User: The target is TusB, a sulfurtransferase complex subunit from Gammaproteobacteria, and the binder is a nanobody.

Target sequence: MSDATVHLIQKSPFDGQALESCLRVCAPNDLIVLMYDAVYAATMPRQWPATAVYALADDVSARGISDKLQRGIDTIDYTGLVELCAAHRHSQSWF

Starting nanobody: QVQLVESGGGLVQPGRSLRLSCAASGYIFRGLGMAWYRQAPGKQRELVASITYRGGAKYADSVKGRFTISRDNGKNTVYLQMNSLKPEDTAVYYCNVHGTRYWGQGTQVTVSS

Predicted complex (target, then binder):
Amino acid sequence: MSDATVHLIQKSPFDGQALESCLRVCAPNDLIVLMYDAVYAATMPRQWPATAVYALADDVSARGISDKLQRGIDTIDYTGLVELCAAHRHSQSWF
Amino acid sequence: QVQLVESGGGLVQPGRSLRLSCAASGYIFRGLGMAWYRQAPGKQRELVASITYRGGAKYADSVKGRFTISRDNGKNTVYLQMNSLKPEDTAVYYCNVHGTRYWGQGTQVTVSS
Repeated sequence: MSDATVHLIQKSPFDGQALESCLRVCAPNDLIVLMYDAVYAATMPRQWPATAVYALADDVSARGISDKLQRGIDTIDYTGLVELCAAHRHSQSWF
Repeated sequence: QVQLVESGGGLVQPGRSLRLSCAASGYIFRGLGMAWYRQAPGKQRELVASITYRGGAKYADSVKGRFTISRDNGKNTVYLQMNSLKPEDTAVYYCNVHGTRYWGQGTQVTVSS
């Protein structure tokens, strides 16, 4: 089980500071999962400090942005999210 | 249940090339990223390269320009083309469904004169 953190981002990049707060403390081996309106961040060009960035597939699909995701970000379903969290000792929610 | 099998490792001289393969079977996750890690004796496992389902690739600085990750989604296989090999590349190379607990058993790459 890894000591890296899975960061769960639950708020829009346009509404509050959730993502920006996460990015200030994100370590290179950490993972970021974008959920709810946070998935809009997956359409924006940026360099991510995390080893992997995932966006929840259902949230992406519900917002009609599947064809607008940056190439460096995969989608993930809830089964995959459970596997990410099970593989890592720490998780942190940001809202 | 996911199973990952690496192949293509071996003993090669510095400056030569190898191509590693990772075949996935029983894979049930839609479109997940895949990664190659390596672990040299006495060192921590480190990320070498990762690739998203749609082909977005990232590389460790130590291998940029020499290694290329690619995938064939029809065959559920990920590749690592390793050119201009150096003794520092000597390690066991592991395939991973990126960020998950699913790892291959590893394939040894040894670069020596």

Where is the site?

Reply: It spans the target's strand residues Y54 and D74 to I76, loops around T51 and R71, and the helix carrying E83 and L84. Numbering is sequential along each chain, not an antibody scheme. All structures and binding effects here come from computation, not experiment.

User: Binder G56, in CDR2, only grazes target R71. Does binding get worse or better with G56L?

Reply: Better, most likely. Leucine packs against R71, probably using the hydrocarbon stretch of that arginine, which glycine has no side chain to cover. This design becomes the parent sequence.

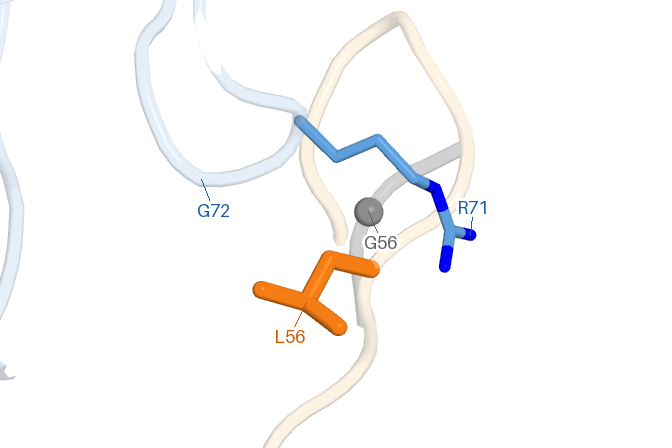
G56L near target R71 and G72, with the old side chain gray, the new one orange and target residues blue. Throughout, dashed lines are the polar contacts of just the one model drawn; the text goes by what most predictions agree on, which may be fewer bonds.

User: Binder L32 packs against target I76, while the backbones of G55 and G99 hydrogen-bond to target R71 and H88. Is L32T/G55D/G99I an upgrade?

Reply: No, a large predicted downgrade, with no reliable placement on the target. Lost hydrophobic packing or crowding at a former glycine could be responsible, but the substitutions can't be separated.

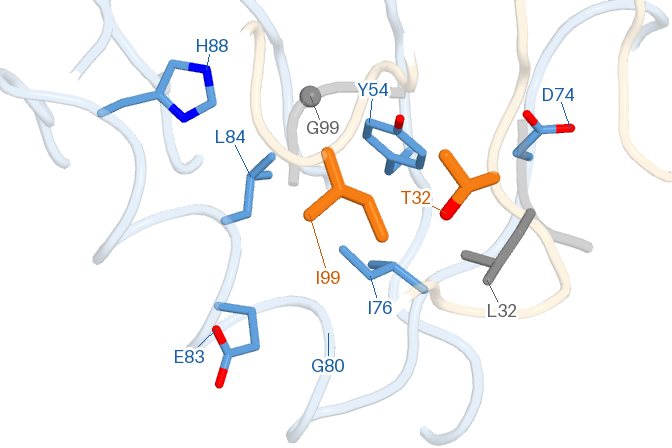
L32T and G99I, with target residues including I76, L84 and H88.

User: Besides L32 on target I76, binder G33 and Y53 both make backbone hydrogen bonds to target D74. What does L32Y/G33N/Y53V do to binding?

Reply: It is predicted to weaken binding greatly, and the pose becomes uncertain. Larger residues at 32 and 33 may not fit against the strand, though losing the ring at 53 could matter as much.

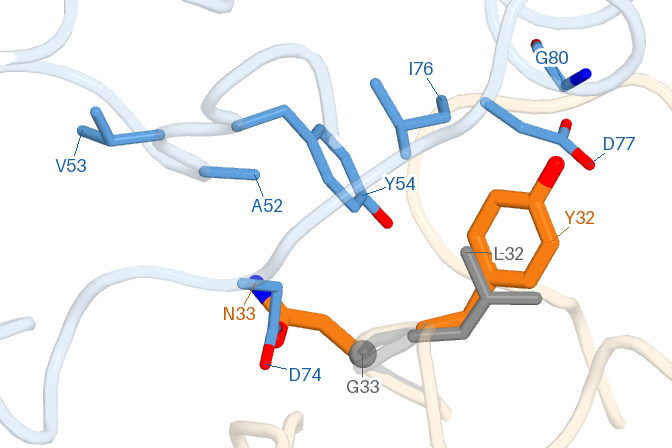
L32Y and G33N overlaid on the parent's pose, near target Y54, D74 and I76.

User: Binder R54 lies against target L69 and R71, with a backbone hydrogen bond to R71. Any binding benefit from R54S?

Reply: None. Here it's a predicted liability. Serine hydrogen-bonds to target D74 through both backbone and side chain, but that apparently doesn't repay the lost loop packing and several lost CDR1 contacts.

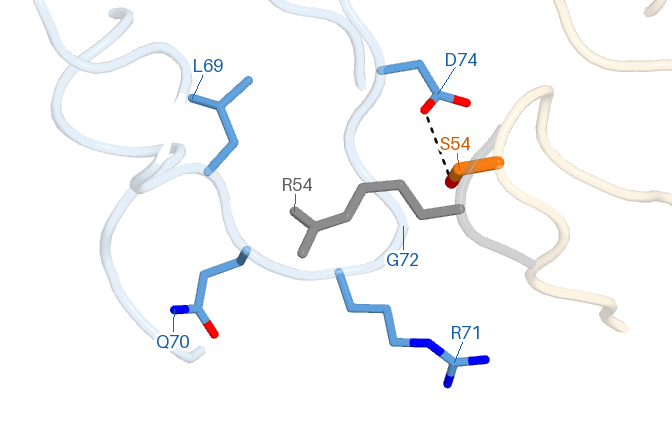
R54S with target L69, R71 and D74.

User: Binder T52 hydrogen-bonds to the backbone of target R71 and packs against G72 and D74. Does T52R render the binder less effective?

Reply: Yes, far less effective in the prediction. Arginine only brushes the target and forms no salt bridge with D74. This spot seems to suit a short side chain that can reach the nearby backbone.

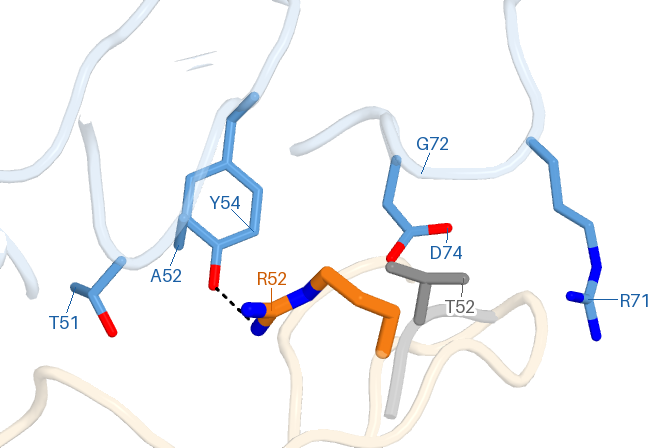
T52R among target T51, A52, R71, G72 and D74.

User: Binder F29 contacts target I76, D77 and G80, and Y53 bonds to D74. Binder R101 has a salt bridge and a backbone bond with target E83, and rests on A86 and A87. Is binding worse or better with F29L/Y53F/R101Q?

Reply: Much worse, most likely. L29 has no lasting contact, while F53 keeps its backbone bond. Q101 bonds to the backbone of target A86 but loses E83. The missing charge is a plausible cause, though not an isolated one.

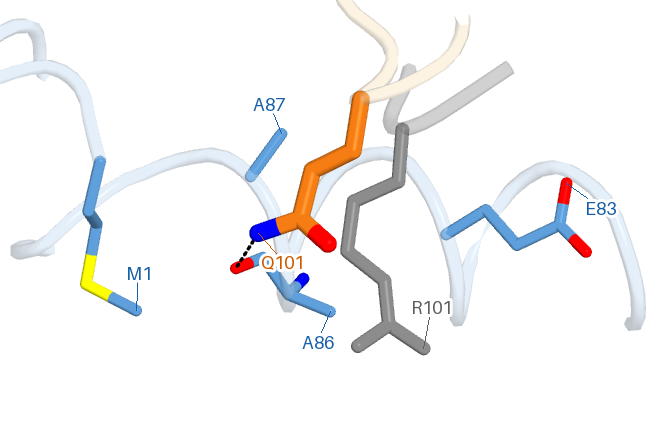
R101Q beside target E83, A86 and A87.

User: Binder G31 pairs backbone to backbone with target T75. Is G31R an upgrade?

Reply: No, a steep downgrade, as modelled. Arginine merely skims target D74 and T75, and neighbouring binder R30 loses its own bond to T75. Glycine may allow a close approach or backbone shape that arginine can't.

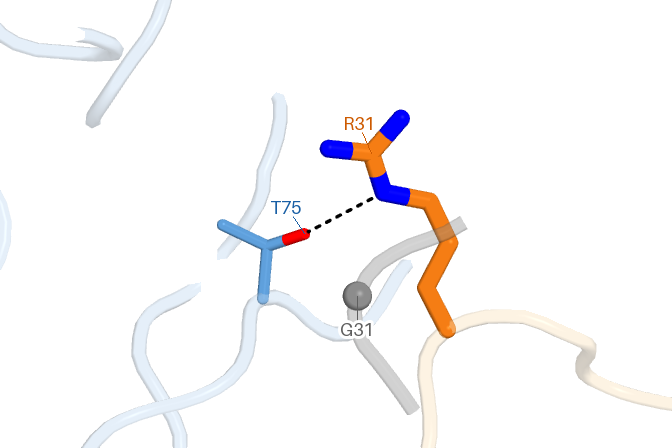
G31R next to target T75.

User: Binder L56 packs on target R71. What does L56A do to binding?

Reply: It is expected to weaken binding. Alanine still touches R71, but its methyl group presumably covers less of it. CDR1 also loses its bonds to target T75.

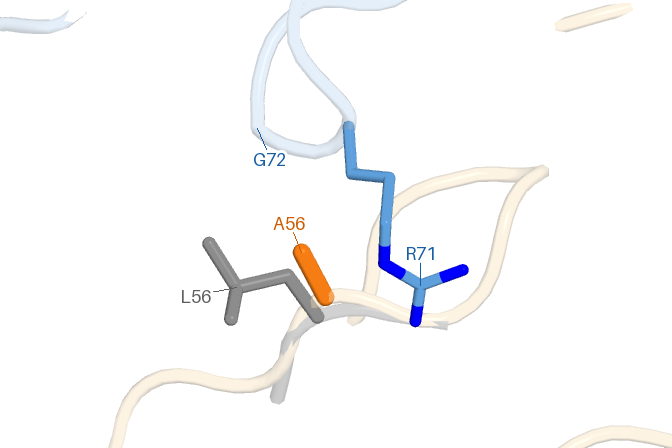
L56A with target R71 and G72.

User: Back to binder R101, the partner of target E83. Any binding benefit from R101L alone?

Reply: None. It's a major predicted liability. Leucine keeps the packing on target A86 and A87 but loses both the salt bridge and the backbone bond to E83. As with glutamine, contact with the alanines seems a poor replacement for pairing with the acid.

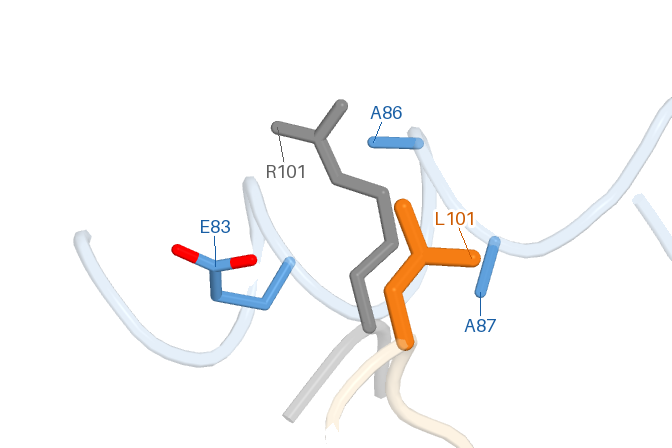
R101L beside target E83, A86 and A87.

User: Binder Y53 meets target D74 through its backbone. Does Y53L render the binder less effective?

Reply: Yes, much less, by prediction. That bond survives, so the residue's own contacts don't explain the drop. Some CDR1 contacts disappear, hinting that tyrosine helps position the binder's loops.

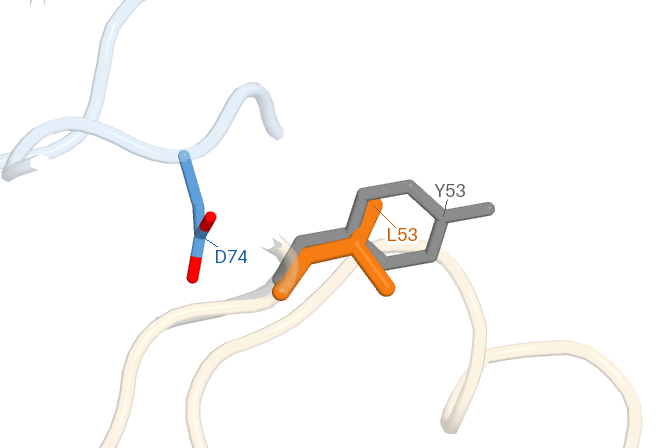
Y53L near target D74.

User: Binder F29 sits on target I76, D77 and G80, R54 lies on L69 and R71, and K58 only grazes A50 and T51. Does binding get worse or better with F29I/R54S/K58E?

Reply: Far worse, most likely, and no dependable pose emerges. R54S is already unfavorable alone in this parent sequence. Removing the aromatic ring or reversing the charge at 58 may add to that.

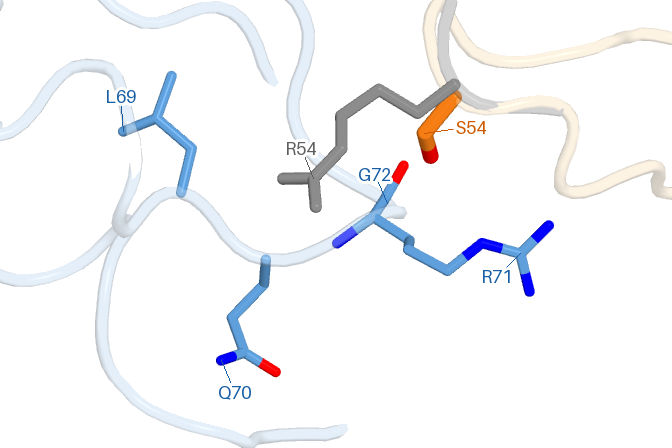
R54S overlaid on the parent's pose, by target L69, Q70, R71 and G72.

User: The backbone of binder G55 hydrogen-bonds to target R71. Is G55R an upgrade?

Reply: No, more of a sidegrade in the prediction. The bond persists and the new side chain adds no contact, so it probably points toward solvent. The parent sequence keeps glycine.

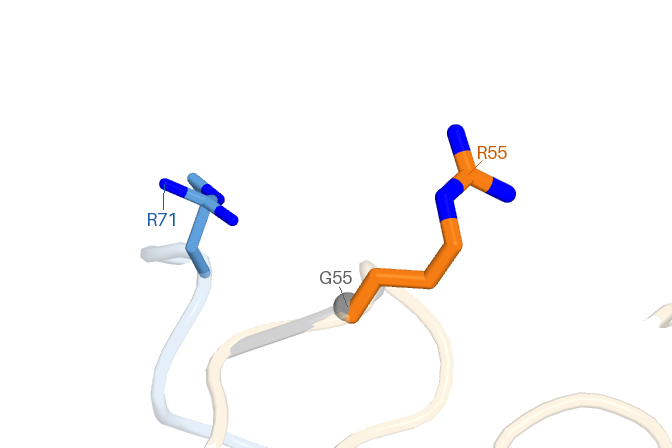
G55R beside target R71.

User: In CDR1, Y27 bonds to target D77 and packs on T79, the R30 backbone bonds to T75, and L32 touches I76. What does Y27E/R30Q/L32I do to binding?

Reply: Nothing notable; predicted binding holds steady. E27 makes no consistent contact, Q30 keeps the backbone bond, and I32 only brushes target Y54, D74 and T75. The original side chains appear replaceable, at least together, but the substitutions aren't carried forward.

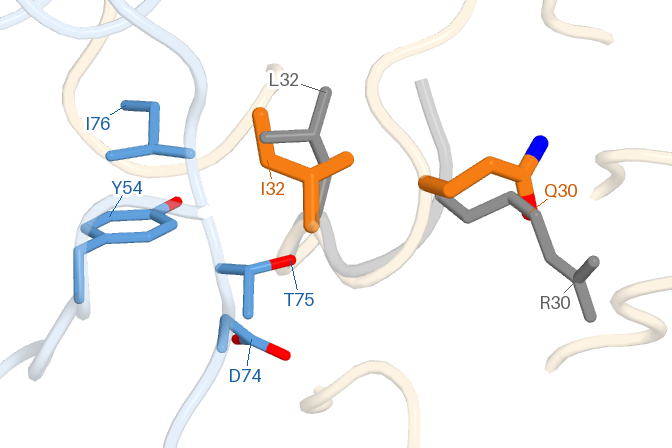
R30Q and L32I with target Y54, D74, T75 and I76.

User: Again take binder G31, backbone-paired with target T75. Any binding benefit from G31Y?

Reply: None. It's a severe predicted liability, leaving no trustworthy pose. Arginine and tyrosine differ chemically yet both fare badly, which suggests this position has little room for bulk.

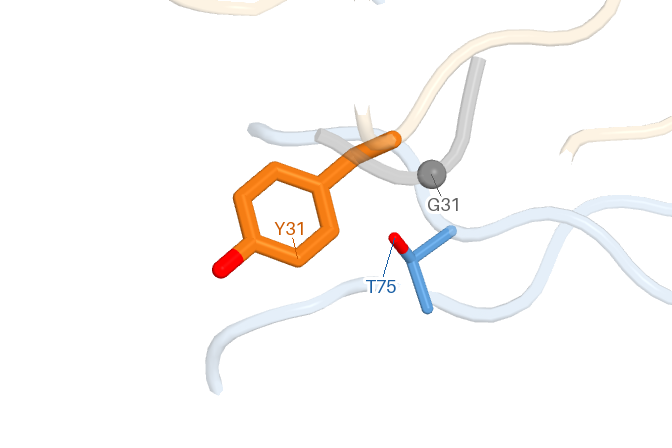
G31Y overlaid on the parent's pose, next to target T75.

User: Binder I28 has no stable target contact, R54 lies on target L69 and R71, and L56 packs on R71. Does I28T/R54S/L56V render the binder less effective?

Reply: No, it's predicted to be more effective, and it becomes the parent sequence. T28 stays off the target, S54 hydrogen-bonds to D74, and V56 covers both R71 and G72. Binder L32 also reaches target L84, and G33 bonds to target Y54. Since R54S alone is unfavorable, its effect seems to depend on context. Perhaps the compact valine fits the shifted arrangement, but no substitution can take sole credit.

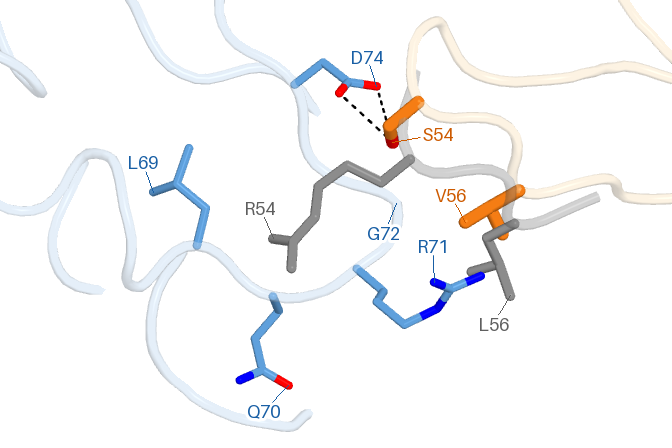
R54S and L56V with target R71, G72 and D74.

User: Binder V56 now packs on target R71 and G72. Does binding get worse or better with V56E?

Reply: Worse, most likely, even though glutamate keeps both contacts and adds a salt bridge to R71. The cost of stripping water from the carboxylate may outweigh that pairing.

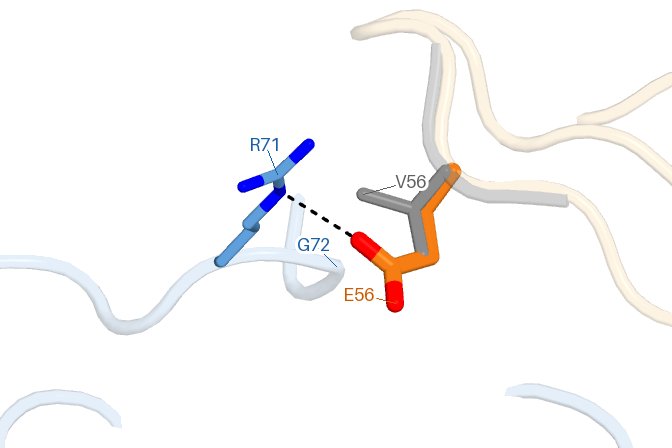
V56E against target R71 and G72.

User: Which design is best overall?

Reply: The one carrying I28T/R54S/G56V relative to the start. Its predicted binding is far better than the starting nanobody's, and its interface is modelled with confidence.

Final sequence: QVQLVESGGGLVQPGRSLRLSCAASGYTFRGLGMAWYRQAPGKQRELVASITYSGVAKYADSVKGRFTISRDNGKNTVYLQMNSLKPEDTAVYYCNVHGTRYWGQGTQVTVSS

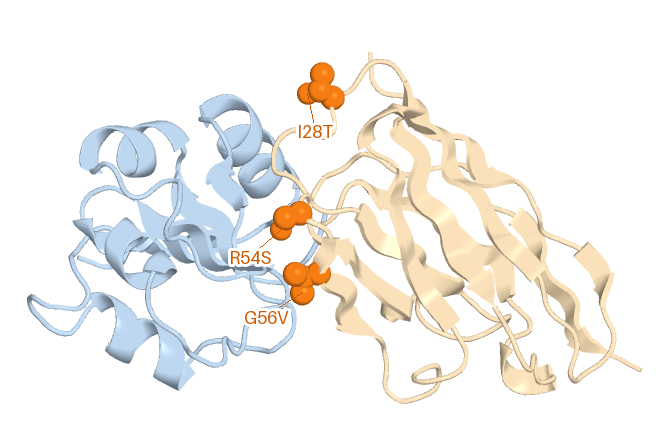
The final complex, with the target pale blue, the binder pale orange and side chains that differ from the start as orange spheres.

User: What does this target want from a binder?

Reply: The predictions favor arginine at binder position 101, paired with target E83, which T100 and Y102 also contact. In CDR2 they favor threonine at 52 against target G72, tyrosine at 53 beside D74, and a branched hydrophobic residue at 56 over R71. Serine at 54 bonds to D74, but is favored only alongside T28 and V56. Binder L32 packs on target Y54, I76 and L84, and H98 and K58 hold the loop at A50 and T51, though none of these three is varied alone.

The predictions argue against bulk at 31, arginine at 52, leucine at 53, loss of charge at 101, and a tiny or acidic residue at 56. Positions 27, 30 and 55 look more forgiving.